Q: The target is the molybdopterin synthase sulfur carrier subunit from Acetobacter: MSVTVLYFAALRERLGKSSETASLHDATTVGEWIAAQGRVDPALADAFAGSGAIRVAVNKTLADLHAPLTDGDELALFPPMTGG
The starting binder is a nanobody, numbered sequentially along its chain: QVQLQESGGGLVQAGGSLKLSCTASGLDFFLYSMGWFRQIARKKREFVASISAIGGSTNYLDSVKGRFIISRDDAKNTLYLQMNSLKPEDTAVYYCAARGLLKGPLTEDEADYWGQGTQVTVSS

The two are predicted to dock like this:
């Protein structure tokens, strides 16, 4: 069970990667996945702790932490484009 | 409805200890950075300590480092502040605060939710 993760802009720079295929960790939502992946990826945990606002999209649709996440989904993480 | 409820405040002698708790309801606690702020009379509310939603990274006001320990128990939706070696200067109303992990760092100006506060009084 996996998810394709895309990192953009300052997140890409901070993490040193633009994409990866990651385990779902039995997560069912974006928020659950971020929490689980942060436990095994210290750079990701540090990025969320230290970065400004971060937005998420699932399969190219803007989403939030409660959005469903399933096998084969695409998860994009990016800072807001304007206003903060 | 999100609620943050502080407890554990009170009167303590200088050099003593207190442990504050903040119980959260109405939110997915594990998705929030949590922190403690304090307000000394007639002054702006100041940052005391924070703990991140992911990875558990902590930050402390310099004057409390080594004396205060922030922790969280995500299974109990509870944030803690262990306050040791208390000084009269620590006398304040202590507030629990929360900020969603996607919104950036928790600061006194950029918190999503606040508790109502608990009084800590340290007598000399």
């Amino acid at each position: 069970m996996s998810v394709t993760v895309l990192y953009f802009a300052a997140l890409r720079e901070r993490l040193g990667k633009s994409s990866e295929t990651a385990s779902l960790h039995d997560a069912t939502t974006v928020g659950e996945w971020i929490a689980a992946q942060g436990r095994v990826d210290p750079a990701l945990a540090d990025a969320f702790a230290g970065s400004g606002a971060i937005r998420v999209a699932v399969n190219k649709t803007l989403a939030d932490l409660h959005a469903p996440l399933t096998d084969g989904d695409e998860l994009a993480l990016f800072p807001p484009m304007t206003g903060g | 409805q999100v609620q943050l409820q502080e407890s554990g405040g009170g009167l303590v002698q200088a050099g003593g200890s207190l442990k504050l708790s903040c119980t959260a309801s109405g939110l997915d606690f594990f998705l929030y950075s949590m922190g403690w702020f304090r307000q000394i009379a007639r002054k702006k509310r100041e940052f005391v300590a924070s703990i991140s939603a992911i990875g558990g990274s902590t930050n402390y006001l310099d004057s409390v480092k080594g004396r205060f320990i922030i922790s969280r128990d995500d299974a109990k939706n509870t944030l803690y502040l262990q306050m040791n070696s208390l000084k009269p200067e620590d006398t304040a109303v202590y507030y629990c605060a929360a900020r969603g992990l996607l919104k950036g760092p928790l600061t006194e100006d950029e918190a999503d939710y606040w508790g109502q506060g608990t009084q800590v009084t340290v007598s000399s």

A: All structures and binding effects here are computed, not measured.

Q: Binder Gly56, in CDR2, has no steady contact with the target. What is the expected effect of G56N?

A: It is expected to enhance binding, and this mutant becomes the reference. Asn56 makes no steady contact either, so the contacts leave the gain unexplained.

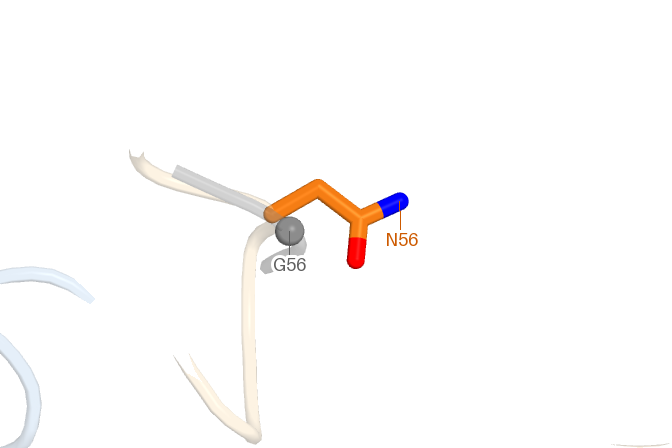
G56N, with no target residue near enough to draw; close-ups show old side chains in gray, new ones in orange and target residues in blue. Each close-up shows one of several predicted models, with close polar atoms joined by dashes; the text follows the consensus of the predictions, so the two can differ.

Q: Binder Leu31, in CDR1, rests against target Gly31 and Leu65. Would binding be better or worse after L31N?

A: Much worse, the prediction says, with no reliable bound arrangement. A polar amide probably cannot replace leucine on this nonpolar patch.

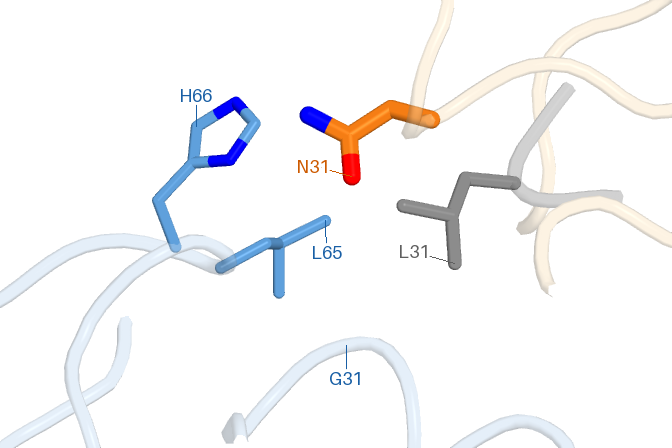
L31N with target Gly31, Leu65 and His66.

Q: Binder Phe30 lies against Glu32 and Ala35 on a target helix. How does F30Y look?

A: Promising: predicted binding improves, and the reference takes on Tyr30. The ring keeps Ala35 but loses Glu32, and binder Asp28 loses its hydrogen bond to target His66. These changes don't account for the improvement.

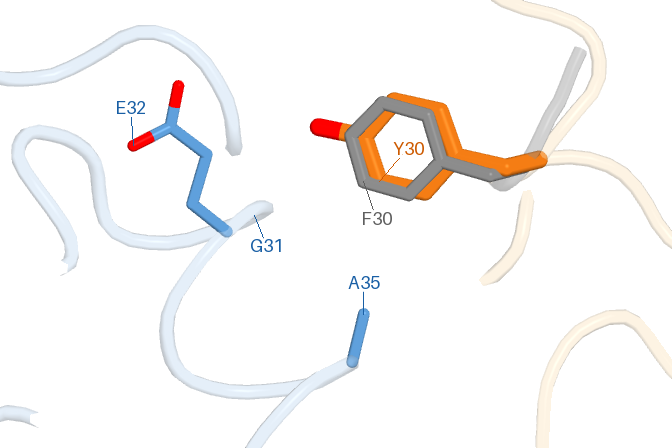
F30Y with target Gly31, Glu32 and Ala35.

Q: Binder Leu102, in CDR3, nestles among target Phe48, Ile54, Val56 and Leu65, with a backbone-to-backbone hydrogen bond to that Ile54. What should L102F do?

A: It is expected to diminish binding sharply, and no convincing complex emerges. Phenylalanine is hydrophobic too, so its larger, rigid ring is the likely problem.

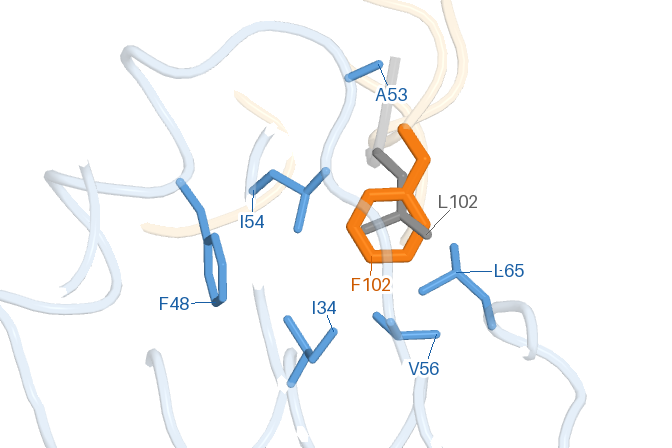
L102F with target Phe48, Ile54, Val56 and Leu65.

Q: Binder Leu101 touches target Ile34, Phe48 and Leu65, adjoining the patches under binder Leu31 and Leu102. Is binding better or worse with L31I, L101D and L102I together?

A: Far worse, as modelled, with no dependable placement on the target. Burying aspartate's charge could be costly, and isoleucine branches differently from leucine, but no single mutation can be blamed.

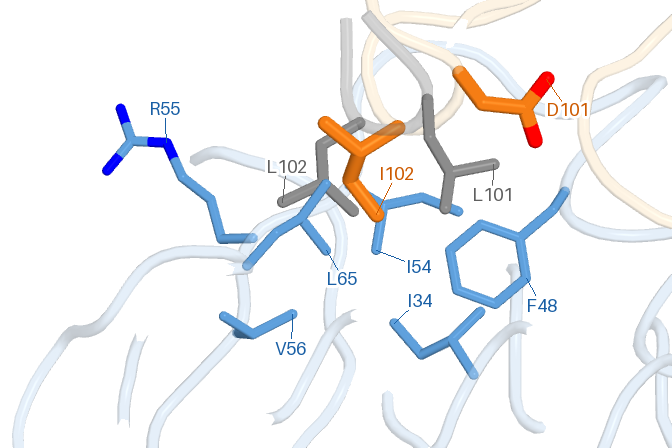
L102I and L101D laid onto the earlier pose, with target Ile34, Phe48, Ile54 and Leu65.

Q: Binder Pro105, in CDR3, only grazes target Ser51 and Gly52. How does P105I look?

A: Unremarkable: predicted binding is about unchanged, so the reference stays. Ile105 meets target Ala49, Gly50 and Ser51 and forms a backbone hydrogen bond with Gly50. Extra contacts need not bring a net gain.

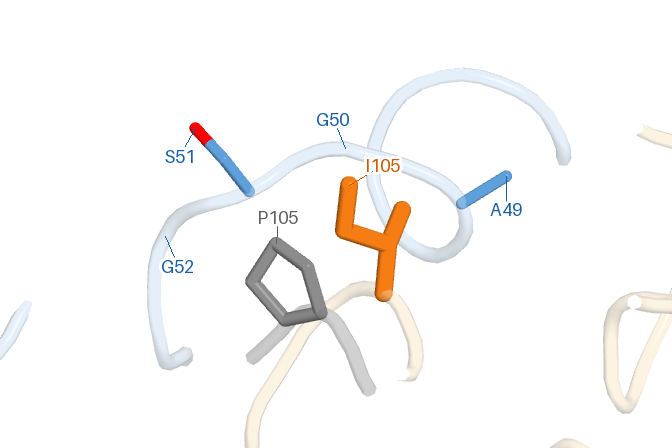
P105I with target Ala49, Gly50, Ser51 and Gly52.

Q: Back at binder Leu102, among target Phe48, Ile54, Val56 and Leu65, what is expected of L102R?

A: A large loss of binding is expected, with no trustworthy pose. Arginine is long and charged, presumably ill-suited to a hydrophobic site that also disfavors phenylalanine.

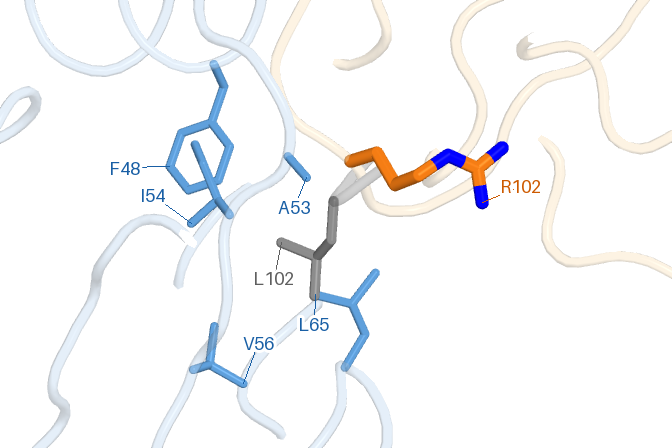
L102R laid onto the earlier pose, with target Phe48, Ile54, Val56 and Leu65.

Q: Would L101E, replacing the leucine against target Ile34, Phe48 and Leu65, bind better or worse?

A: Much worse in the prediction, which finds no settled complex. Glutamate would probably give up its surrounding water with nothing among these side chains to balance its charge.

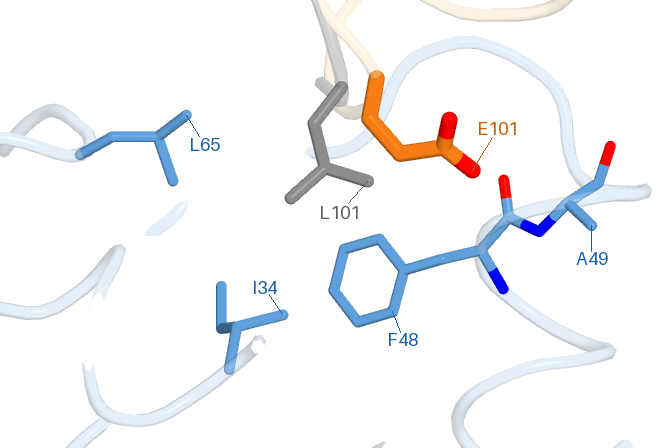
L101E laid onto the earlier pose, with target Ile34, Phe48 and Leu65.

Q: The binder's own Ile54, in CDR2, contacts target Ile34, Ala35 and Ala45. How does I54L look?

A: Favorable: computed binding improves, making this the reference. Leu54 keeps both alanines and lets go of Ile34. Binder Asn56 now sits against target Ala45 and hydrogen-bonds to its backbone, while binder Asp28 regains its bond to His66. Leucine's shape may let the loops settle more comfortably.

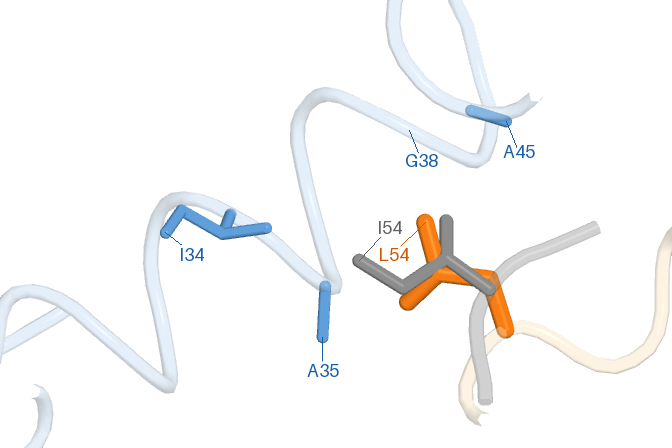
I54L with target Ile34, Ala35, Gly38 and Ala45.

Q: Binder Ser57, in CDR2, just brushes target Ala49. What is the expected effect of S57Q?

A: Essentially no effect is expected, and the reference keeps serine. The longer glutamine makes fuller contact with Ala49, apparently too little to matter alone.

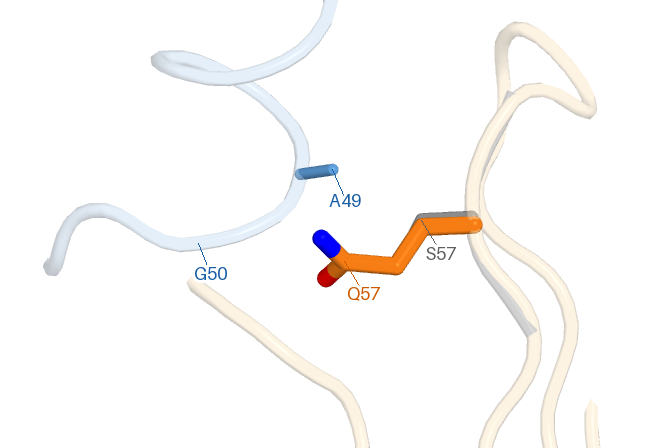
S57Q with target Ala49 and Gly50.

Q: Is binding better or worse after L101P, again at the leucine touching target Ile34, Phe48 and Leu65?

A: It is predicted to be far worse, without a credible binding pose. Proline adds no charge, but it likely lacks the reach to cover this patch and may distort CDR3.

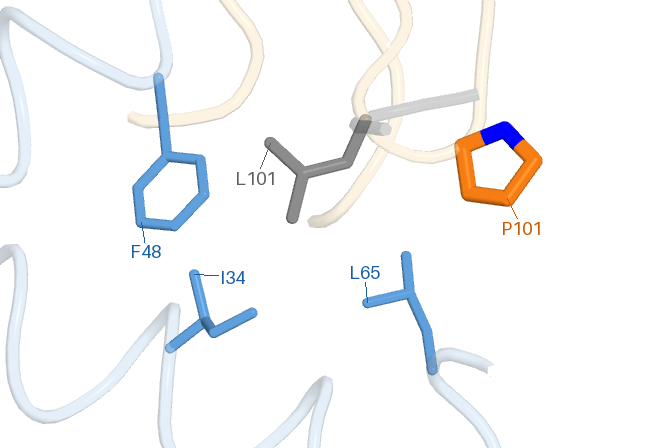
L101P with target Ile34, Phe48 and Leu65.

Q: Binder Ser57 skims target Ala49, Leu101 covers Ile34, Phe48 and Leu65, and Pro105 now rests on Gly50. How do S57Q, L101M and P105I look together?

A: Promising: modelled binding improves, and all three enter the reference. Met101 keeps leucine's partners, Gln57 and Ile105 both contact Ala49, and Ile105 makes the backbone bond with Gly50. Flexible, nonpolar methionine plausibly suits the patch. However, it is never tested alone, and the other two were neutral on earlier references, so the credit belongs to the combination.

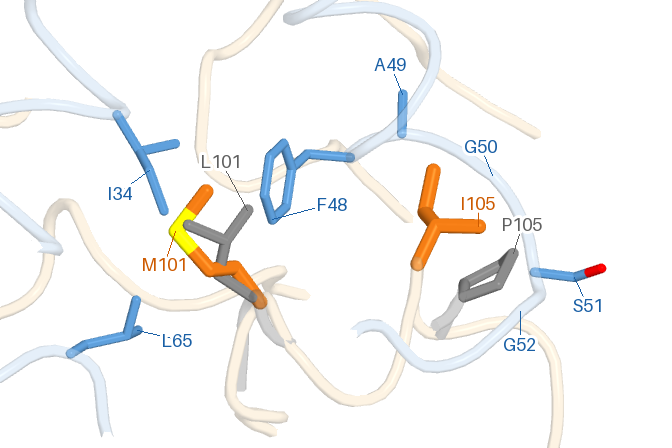
L101M and P105I with target Ile34, Phe48, Ala49, Gly50 and Leu65.

Q: Binder Asn56 now lies against target Ala45 and hydrogen-bonds to its backbone and to Asp46. What should N56K do?

A: It is expected to weaken binding greatly. Lys56 holds no steady contact, despite the nearby negative charge. The short amide seems to offer a hydrogen-bond geometry that lysine cannot reproduce.

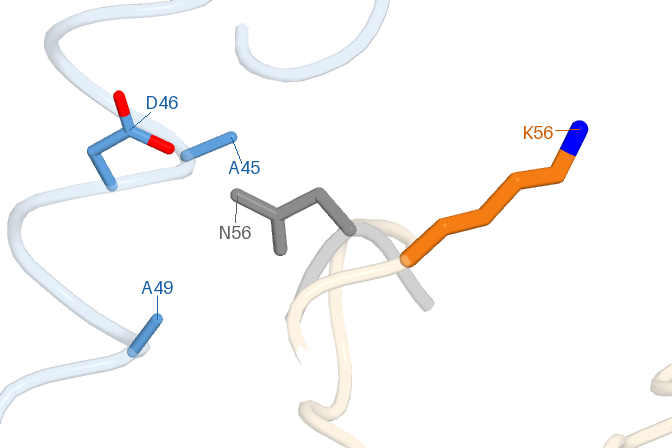
N56K with target Ala45, Asp46 and Ala49.

Q: In the current reference, binder Tyr30 touches target Glu32 and Ala35. Better or worse after Y30N?

A: Much worse, by prediction. Asn30 scarcely reaches Ala35, and binder Asp28 stops packing against target His66. A broad ring probably covers this helix in a way a small polar group cannot.

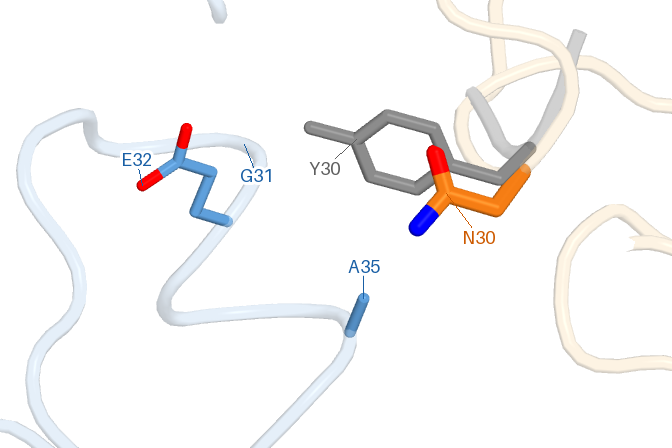
Y30N with target Gly31, Glu32 and Ala35.

Q: How does L31P look, at the binder leucine against target Gly31 and Leu65?

A: Poor: predicted binding deteriorates severely, and no pose is reliable. Proline probably gives up leucine's reach while constraining the CDR1 backbone.

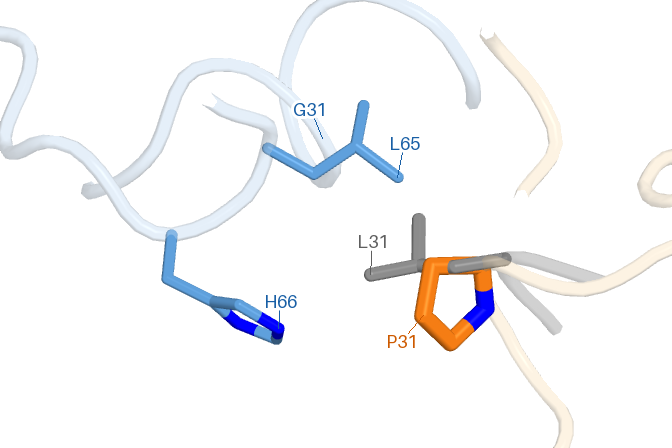
L31P with target Gly31, Leu65 and His66.

Q: What is the expected effect of L31F at that same Gly31 and Leu65 patch?

A: It is expected to diminish binding greatly. Phe31 keeps both partners and adds target Glu32 and His66, but binder Asp28 loses its packing with His66, and binder Leu102 its packing with target Ile54. The bulky ring may push the rest of the interface out of place.

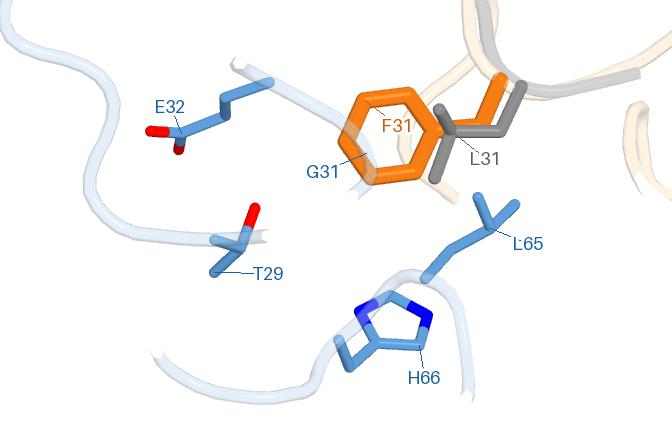
L31F with target Gly31, Glu32, Leu65 and His66.

Q: Binder Asp28 touches and hydrogen-bonds to target His66, binder Leu54 meets Ala35 and Ala45, and Leu102 sits among target Phe48, Ile54 and Leu65. Would D28Q, L54Y and L102M together bind better or worse?

A: Far worse, according to the prediction, which yields no convincing complex. An altered hydrogen bond, crowding by tyrosine or a poorer fit at 102 could each contribute, and their effects cannot be separated.

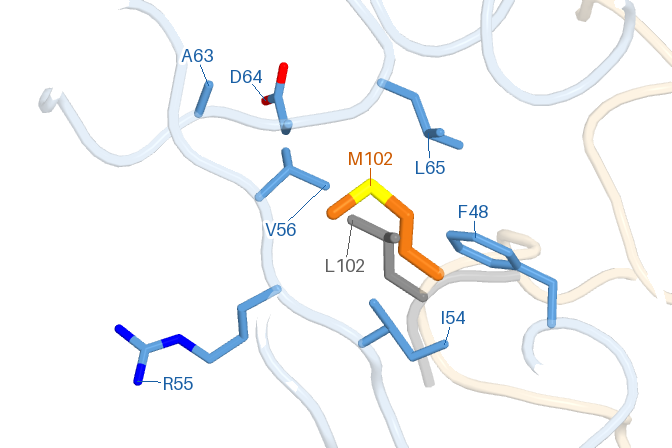
L102M with target Phe48, Ile54, Val56 and Leu65.

Q: Binder Tyr30 contacts target Glu32 and Ala35, Ser52 in CDR2 touches Ala49, and Gly104 in CDR3 grazes Gly50, Ser51 and Gly52. How do Y30F, S52P and G104Q look?

A: Poor: computed binding falls steeply, with no dependable pose. The starting binder accommodates Phe30, so loop strain or crowding from the other two is a reasonable suspicion, though nothing isolates the cause.

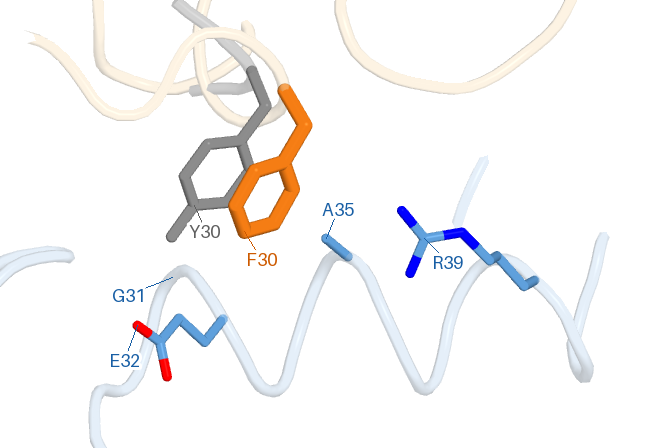
Y30F with target Gly31, Glu32, Ala35 and Arg39.

Q: Which design is best overall?

A: The one carrying F30Y, I54L, G56N, S57Q, L101M and P105I. It has a confidently modelled interface and is predicted to bind far better than the start.
Its sequence is: QVQLQESGGGLVQAGGSLKLSCTASGLDFYLYSMGWFRQIARKKREFVASISALGNQTNYLDSVKGRFIISRDDAKNTLYLQMNSLKPEDTAVYYCAARGMLKGILTEDEADYWGQGTQVTVSS

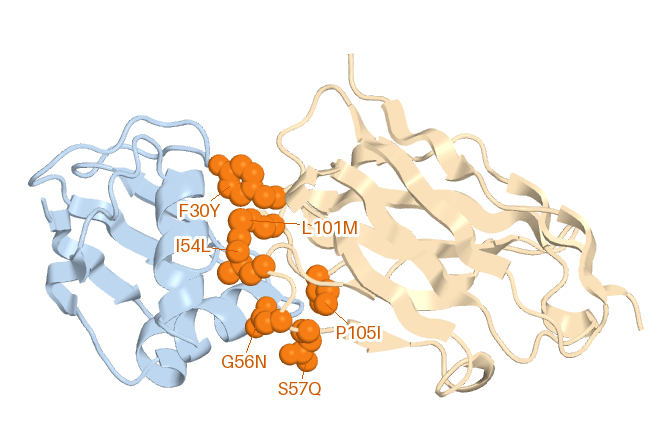
The final complex, with the target pale blue, the binder pale orange and side chains that differ from the start as orange spheres.

Q: What does this target want from a binder?

A: The predictions favor a closely fitted hydrophobic core at binder positions 31, 101 and 102. Leucine at 31 covers target Gly31 and Leu65, methionine or leucine at 101 covers Ile34, Phe48 and Leu65, and leucine at 102 meets Phe48, Ile54 and Leu65 while bonding to the target backbone.

Around that core, they favor tyrosine at 30 against the target helix, leucine at 54 on Ala35 and Ala45, and asparagine at 56 for hydrogen bonds to Ala45 and Asp46. Binder Asp28 pairs with target His66, though it is never changed alone. Positions 57 and 105 are more tolerant, with glutamine and isoleucine favored only in combination with Met101.

They disfavor charge at 101 or 102, proline at 31 or 101, phenylalanine at 31 or 102, asparagine at 30 or 31, and lysine at 56. Matching shape and chemistry appears to matter more than adding contacts.